# Variants of a minibinder against TsaB

The target was TsaB, the tRNA (adenosine(37)-N6)-threonylcarbamoyltransferase complex dimerization subunit type 1, from Zetaproteobacteria.

Target sequence: MLSKPILALDTSAGASVCLIQADGNVRSASMQTPRAHSRELLPLLDGLIQEAELTWQDLQAFAVGTGPGSFTGLRVACATIAGINASLKKPVYSLSSLAITARQAGDINQPFWAIEDARSGLVYAAQFEAGVCVSPPQCLTWQDFLALKPQIYITLSDIPVDLQSAKQLPIVCSRELALITSVQDLEGCEHQAMWVEPVYLQPSQAEKNLA

Starting binder: NDKERLLRQAKRIIKIIKKLLKPDPDDDDDDEEDVEDIQEFLKELFKYFAKFMGVTLTDEEIEELLD

Modelled complex:
Amino acid sequence: MLSKPILALDTSAGASVCLIQADGNVRSASMQTPRAHSRELLPLLDGLIQEAELTWQDLQAFAVGTGPGSFTGLRVACATIAGINASLKKPVYSLSSLAITARQAGDINQPFWAIEDARSGLVYAAQFEAGVCVSPPQCLTWQDFLALKPQIYITLSDIPVDLQSAKQLPIVCSRELALITSVQDLEGCEHQAMWVEPVYLQPSQAEKNLA
Amino acid sequence: NDKERLLRQAKRIIKIIKKLLKPDPDDDDDDEEDVEDIQEFLKELFKYFAKFMGVTLTDEEIEELLD
Repeated sequence: MLSKPILALDTSAGASVCLIQADGNVRSASMQTPRAHSRELLPLLDGLIQEAELTWQDLQAFAVGTGPGSFTGLRVACATIAGINASLKKPVYSLSSLAITARQAGDINQPFWAIEDARSGLVYAAQFEAGVCVSPPQCLTWQDFLALKPQIYITLSDIPVDLQSAKQLPIVCSRELALITSVQDLEGCEHQAMWVEPVYLQPSQAEKNLA
Repeated sequence: NDKERLLRQAKRIIKIIKKLLKPDPDDDDDDEEDVEDIQEFLKELFKYFAKFMGVTLTDEEIEELLD
């Protein structure tokens, strides 16, 4: 059982934060202002802690989404936790941002893709089946992703291509609820003592051959 | 003396934060933060760090530390 309270956040697409207390109470918040991450993230986190009548020293662990996703958002989040945790020295767990997106689909018994537009003709993609990642996150061209003939997918963003016969899953829960669930899945996972870094995915070899 | 020790620890932490904020070489130009936003981020973050260390730093002291 992970020691609580736990402060968790993912900034790969906007900012979603939650505070999970030892008594099971959860507080959450979000923001969607991408260029305000550097100024608004700390007040957002501090607000949750103050509402819970806690101090930062009361926290027992951090859980941080490391992407893939918005580079600026991910860098700010990882740096924020690294700075705060320099004196607190609490465990820091990494979370897959695509796994959080996948959890927003709810209970799905068929394989499906969690995807996110990576700009510049690229897509971040990972495949999930019965709550388990079965194809690890990768960066593909949209052409290469379409060649995989995806049948079912979920995404948080507008995508720049027509996936034609693929079915888009509805988002059935908030990203904050999916974040809470992702923290519960950290039991037994390895952690870092100080900070985590964003995951930067490289384009696939097929994409390089097309250039 | 205690403040001097704090400032040395802070310089180490700033180096780590700057590494974490460094863009990936493949980063999109639209995602890049400007230099002024990074300095304001570090100032705010450092106020929290000083608070945890039990030290009050002025904005000027924080700016000197970031140089």

All structures were predicted, and the binding outcomes were computed from their interfaces rather than measured.

## 1. Q9R + D24G

In the starting binder, Gln9 in helix 1 had no stable partner, while Asp24 in the loop rested against the target's Tyr200. The variant was predicted to improve binding and became the template, the design on which further changes were built and judged. Arg9 lay near the target's like-charged Lys89, and Gly24 only grazed target Arg75 and Tyr200. These contacts did not explain the gain, although glycine may have relaxed the loop.

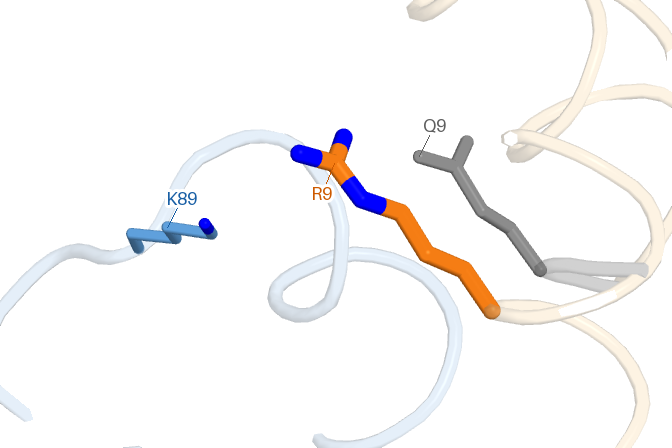
Q9R beside Lys89, with the old side chain gray, the new one orange and target residues blue. In every panel, a dashed line is a polar contact in that particular model; only those that persist from model to model count as bonds in the text.

## 2. D37A + L45R

In helix 2, Asp37 formed a salt bridge with the target's Arg39, and Leu45 lay against its Thr80 and Gly83. Computed binding fell sharply, and the template was kept. The variant could not be placed reliably on the target. Burying a charge at position 45 was a plausible cause, but the removal of the salt bridge may also have mattered.

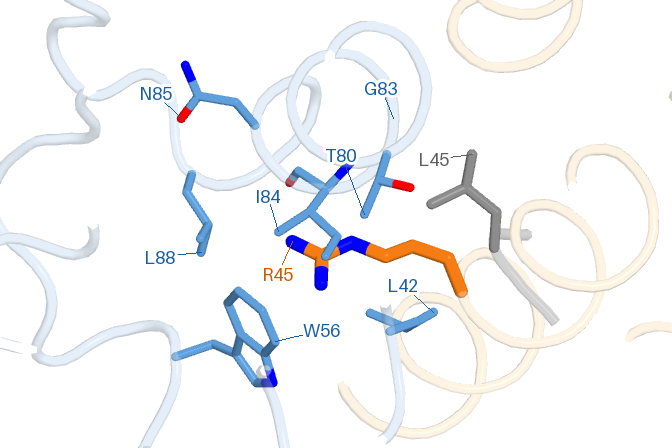
L45R near target Thr80, Gly83 and Ile84, with the variant superposed on the earlier design's pose.

## 3. L20M + E32G

Leu20 in helix 1 contacted the target's Cys78, Ala79, Trp195 and Glu197, and Glu32 in the loop touched its Arg35. The pair was predicted to be neutral and was not retained. Met20 exchanged target Glu197 for Ala82, while Gly32 had no lasting partner. Flexible, nonpolar methionine apparently filled the site much as leucine had.

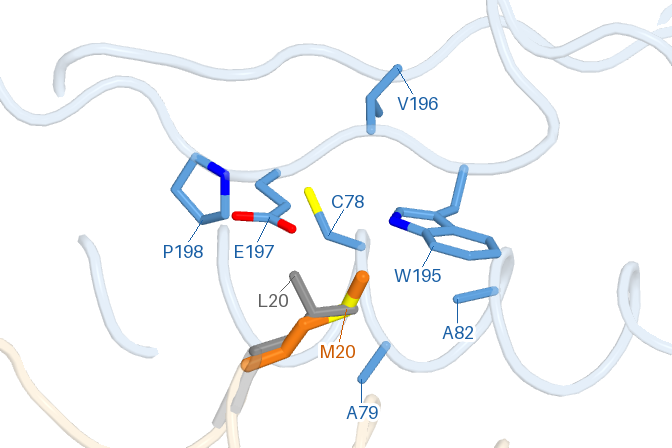
L20M among target Cys78, Ala79, Ala82 and Trp195.

## 4. I16R + E44M

Ile16 in helix 1 leaned on the target's Trp195, whereas Glu44 in helix 2 scarcely reached its Leu42. This variant scored above the template and replaced it. Arg16 stayed against the tryptophan, and Met44 settled onto target Leu42 and Pro43. Methionine probably suited that nonpolar patch better than a carboxylate, though arginine's fit against an aromatic ring could also have contributed.

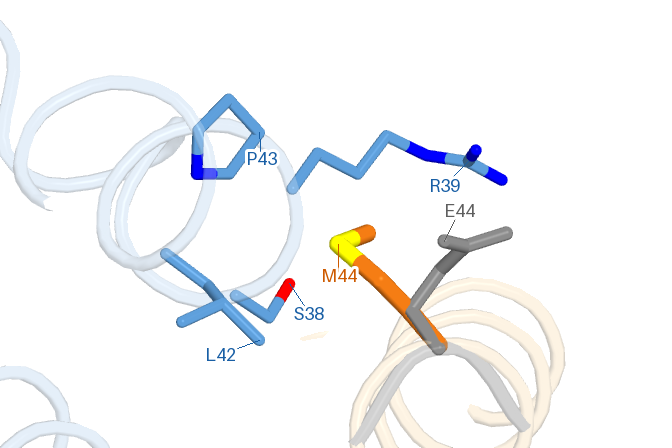
E44M beside target Leu42 and Pro43.

## 5. E33L + F41L

Glu33 in the loop hydrogen-bonded to the target's Ser38 and touched its Thr72. Phe41 in helix 2 covered target Ser38, Val76, Ala79 and Thr80. Together the changes were predicted to stabilize the complex, and both were carried forward. Leu33 met target Thr72 and Val76, while Leu41 only brushed Ser38 and Thr80. Binder Met44 also reached target Arg39. Leu33 may have taken over the covering of Val76 from the bulky phenylalanine.

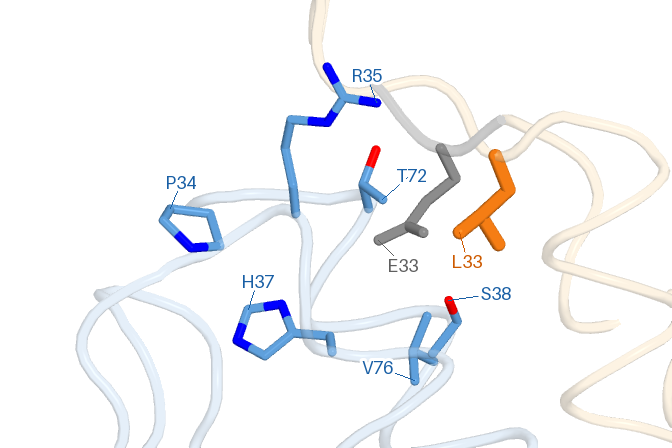
E33L near target Ser38, Thr72 and Val76.

## 6. D30G

Asp30 in the loop made a salt bridge with the target's Arg119. Computed binding was essentially unchanged, so the template stood. Gly30 hardly touched the arginine, but binder Asp29 gained a backbone hydrogen bond to it. The salt bridge seemed dispensable, perhaps because the neighboring residue compensated.

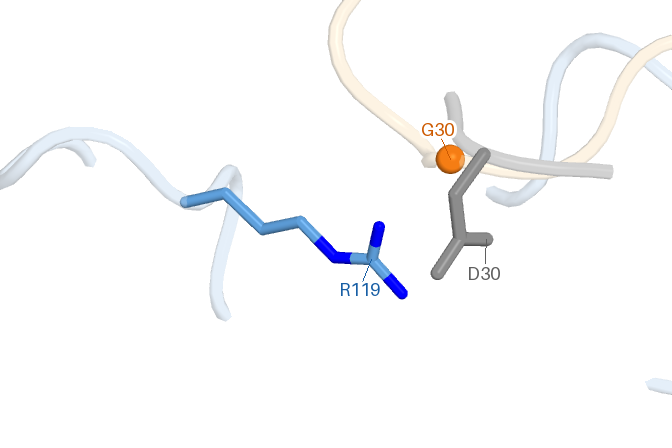
D30G opposite target Arg119.

## 7. D31V + L45I + F52N

Asp31 in the loop made a backbone hydrogen bond with the target's Thr72. In helix 2, Leu45 contacted target Thr80, Gly83 and Ile84, and Phe52 sat among Trp56, Ile84, Ser87 and Leu88. The combination was predicted to be beneficial and became the template.

Val31 kept the backbone bond and added contacts with target Pro34 and Arg35, while Ile45 remained on Thr80 and Gly83. Asn52 formed a backbone hydrogen bond with target Gln57 and a hydrogen bond with Ser87. Both the added loop packing and the new polar bonds may have helped, but their effects were not separated.

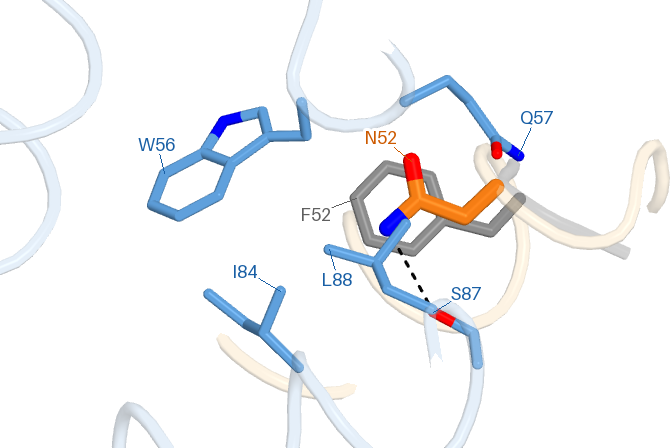
F52N among target Trp56, Gln57, Ser87 and Leu88.

## 8. D29N + L33V

In the loop, Asp29 lay loosely beside the target's Phe71, Thr72, Arg75 and Arg119, and Leu33 pressed against its Thr72 and Val76. The variant scored below the template and was discarded. Asn29 hydrogen-bonded to target Ser120, but Val33 made only glancing contacts, and binder Leu41 lost its contact with target Val76. Poorer coverage of Val76, or the loss of negative charge near the arginines, could have been responsible.

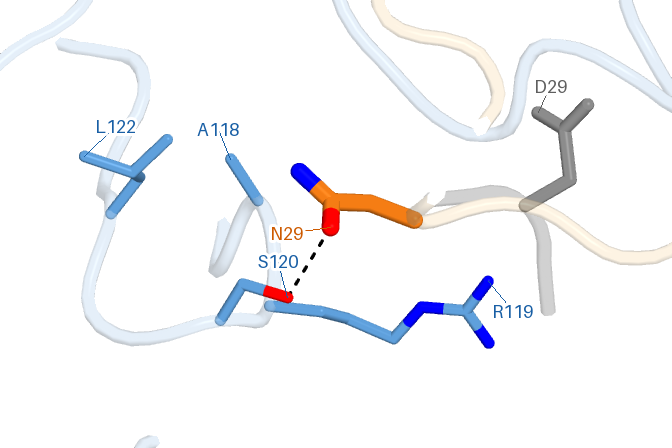
D29N near target Arg119 and Ser120, with the old binder superposed on the new pose.

## 9. R16Q + L21F + D29E

Arg16 rested on the target's Trp195. Leu21, also in helix 1, contacted target Arg75 and Ala79, with a backbone hydrogen bond to the former, and Asp29 remained loosely engaged. Computed binding stayed about level, and none of the changes was adopted. Gln16 still met the tryptophan, Glu29 skimmed target Arg119, and Phe21 reached Val76 as binder Leu33 lost that contact. Packing appeared to have been redistributed rather than increased.

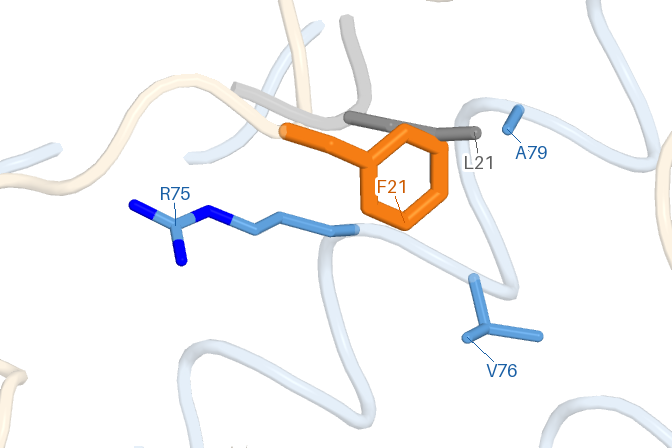
L21F beside target Arg75, Val76 and Ala79.

## 10. G24L + D29F + I45T

Gly24 and Asp29 made only faint loop contacts, near the target's Tyr200 and Phe71 respectively, while Ile45 covered its Thr80 and Gly83. The changes were predicted to impair binding, and the template was kept. Leu24 and Phe29 both met target Phe71, Thr45 shifted from Thr80 toward Ile84, and binder Asp28 lost its hydrogen bond to target Ser120. The extra loop packing may not have repaid that loss or the smaller, more polar residue at 45.

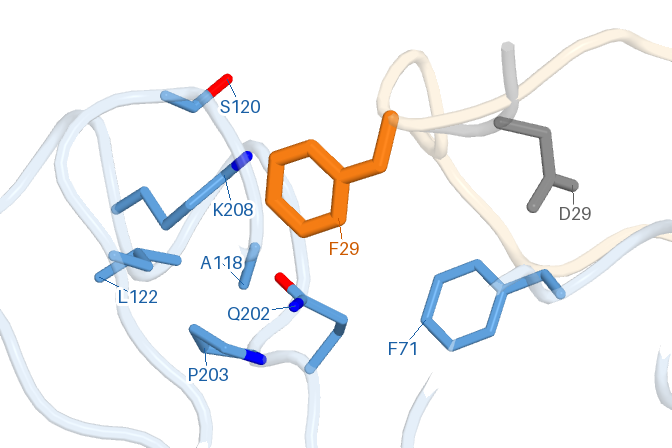
D29F near target Phe71, Ser120 and Leu122.

## 11. G24Y + L41A

Gly24 lay just within reach of the target's Arg75 and Tyr200, and Leu41 touched its Val76. This pair was predicted to be strongly deleterious and was dropped. Tyr24 contacted target Arg75, Tyr200 and Ser204, while Ala41 met only Ser38. Hydrogen bonds from binder Leu21 to target Arg75 and from binder Asp28 to target Ser120 disappeared. Tyrosine may have displaced the loop, and alanine may have left a gap over Val76.

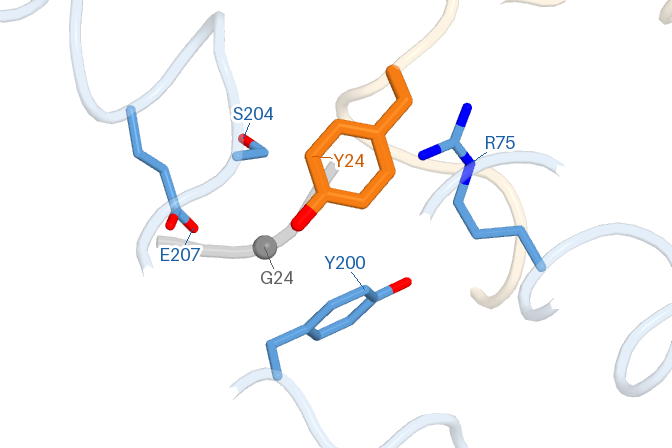
G24Y near target Arg75, Tyr200 and Ser204, with the old binder superposed on the new pose.

## 12. V31F + N52L

Val31 contacted the target's Pro34, Arg35 and Thr72, and Asn52 hydrogen-bonded with its Gln57 and Ser87. The variant scored on a par with the template, which stayed in place. Phe31 reproduced the valine's contacts, including the backbone bond, and Leu52 traded hydrogen bonds for packing against target Trp56, Ser87 and Leu88. Unless opposing effects cancelled, both positions accepted quite different side chains.

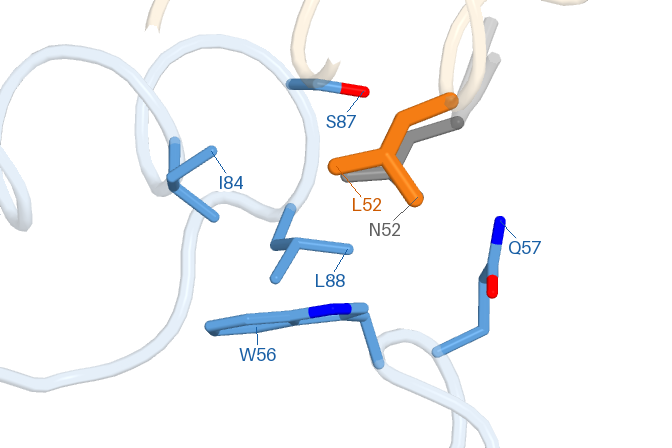
N52L among target Trp56, Gln57, Ser87 and Leu88.

## 13. F49L

Phe49 in helix 2 lay against the target's Ala86 and Ser87. Computed binding went up, and the change joined the template. Leu49 kept the same partners, but contacts shifted along the helix. Binder Glu40 replaced Asp37 in the salt bridge to target Arg39, and binder Met44 regained target Leu42. Binder Leu41 moved from target Val76 to Ser38, and binder Tyr48 lost its hydrogen bond to target Asp46. The smaller side chain probably let helix 2 seat more comfortably.

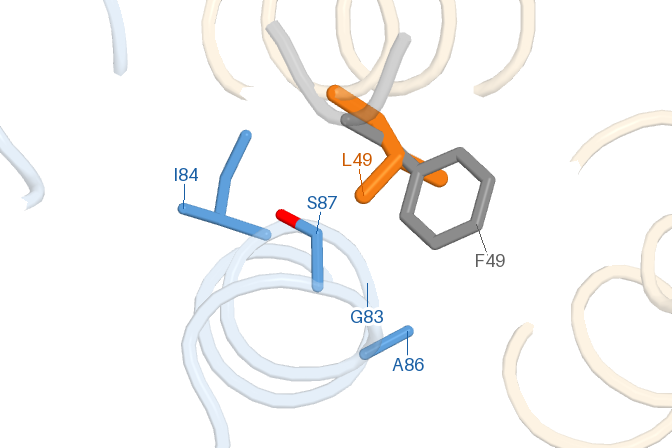
F49L beside target Ala86 and Ser87.

## 14. R16Y + I45A + M53A

Arg16 contacted the target's Trp195, Ile45 its Thr80 and Gly83, and Met53, late in helix 2, its Ser87. The set was predicted to destabilize the complex severely and was not kept. Tyr16 met target Trp195 and Glu197, but Ala45 retained only Gly83, and Ala53 had no steady partner. The binder shifted, and its Leu20 lost target Trp195. Trimming both helix 2 side chains probably removed support, although the tyrosine may also have pushed helix 1 aside.

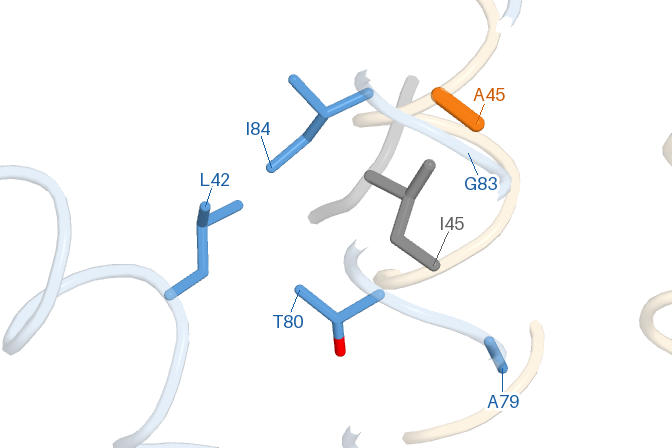
I45A near target Thr80, Gly83 and Ile84.

## 15. L20F

Leu20 sat between the target's Ala79, Trp195 and Glu197. The change was predicted to impair binding, so leucine was retained. Phe20 added contacts with target Cys78 and Ala82, but the salt bridge from binder Glu40 to target Arg39 was lost, as was the contact of binder Met44 with target Pro43. A rigid ring may have wedged the binder out of position where flexible methionine had been tolerated.

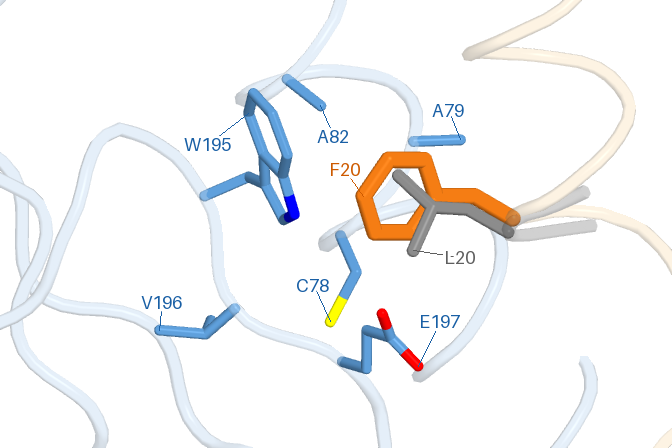
L20F among target Cys78, Ala79, Ala82, Trp195 and Glu197.

## 16. D29E

In this template, Asp29 hydrogen-bonded to the backbone of the target's Phe71 and Thr72, and to the Thr72 side chain. Lengthening it was predicted to be neutral, and the template was unchanged. Glu29 kept the bond to Phe71 and gained one to target Ser70. Either carboxylate seemed able to accept hydrogen bonds from this stretch of the target.

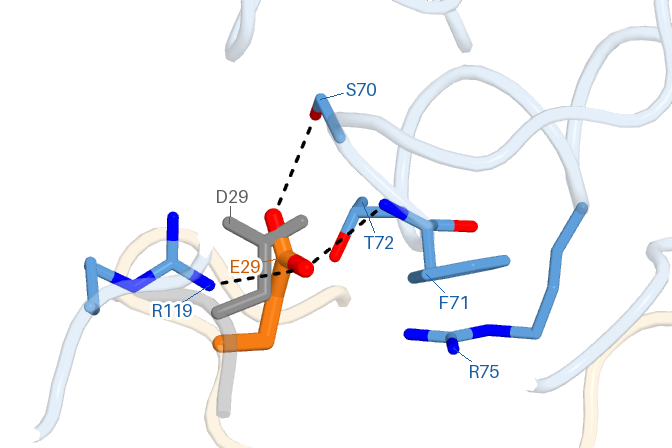
D29E beside target Ser70, Phe71 and Thr72.

## 17. L20F + D29E

Leu20 again started against the target's Ala79, Trp195 and Glu197, and Asp29 was bonded to its Phe71 and Thr72. Computed binding went down, and the variant was set aside. Phe20 again reached target Cys78 and Ala82, and Glu29 bonded to the Phe71 backbone. Salt bridges from binder Asp27 to target Arg75 and from binder Glu40 to target Arg39 were lost. Given the two single-change results, phenylalanine was the likely cause.

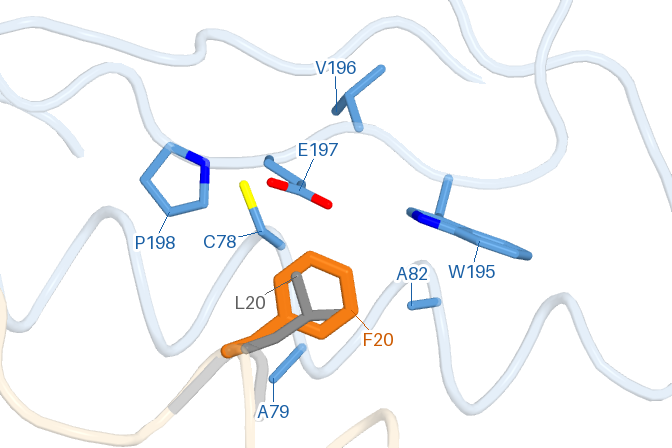
L20F near target Ala79, Ala82, Trp195 and Glu197.

## 18. D37E

Asp37 in helix 2 by then only grazed the target's Ser38. The variant scored about the same as the template and was not adopted. Glu37 formed a salt bridge with target Arg35, but binder Val31 lost its contact with that arginine. The new ion pair may simply have replaced an interaction of similar value.

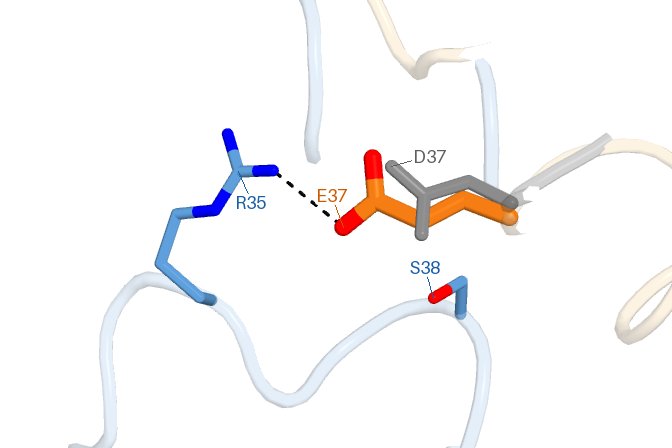
D37E near target Arg35 and Ser38.

## The final design and the target's preferences

Variant 13 was the best design overall, carrying Q9R + I16R + D24G + D31V + E33L + F41L + E44M + L45I + F49L + F52N. It scored far above the starting binder, and its interface was predicted with confidence.

Final binder: NDKERLLRRAKRIIKRIKKLLKPGPDDDDDVELDVEDIQELLKMIFKYLAKNMGVTLTDEEIEELLD

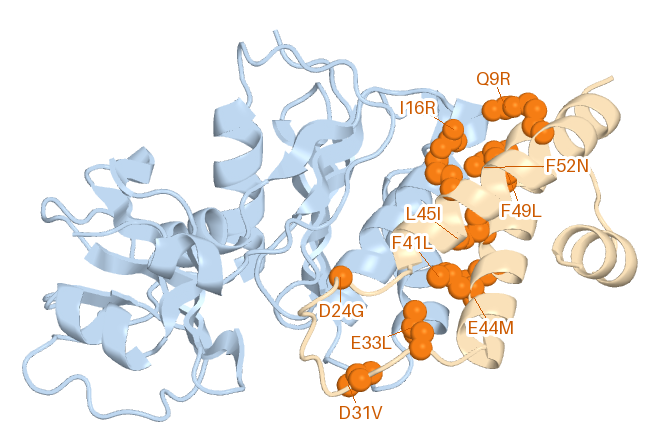
The final complex, with the target pale blue, the binder pale orange and the side chains that differ from the start as orange spheres.

The predictions favored medium-sized aliphatic side chains against the target helix running from Thr72 to Leu88 and the surfaces beside it. In the binder, these were Leu20 between target Ala79 and Trp195, Leu33 over Val76, Leu41 near Ser38, Met44 on Leu42 and Pro43, Ile45 on Thr80 and Gly83, and Leu49 on Ala86 and Ser87. The clearest evidence came from single changes, in which leucine scored above phenylalanine at both 20 and 49.

In the binder's loop, the predictions favored glycine at 24 and acidic residues at 27 and 29, facing target Arg75 and the backbone of Phe71 and Thr72. Binder positions 16, 31 and 52 appeared more permissive, and salt bridges from 30 or 37 made little computed difference.

Besides phenylalanine at 20, the predictions argued against bulk at 24, shorter side chains at 33 or 41, and a small, polar or charged residue at 45, although those changes were tested only in combinations. Additional contacts did not reliably improve predicted binding when they came at the cost of interactions elsewhere.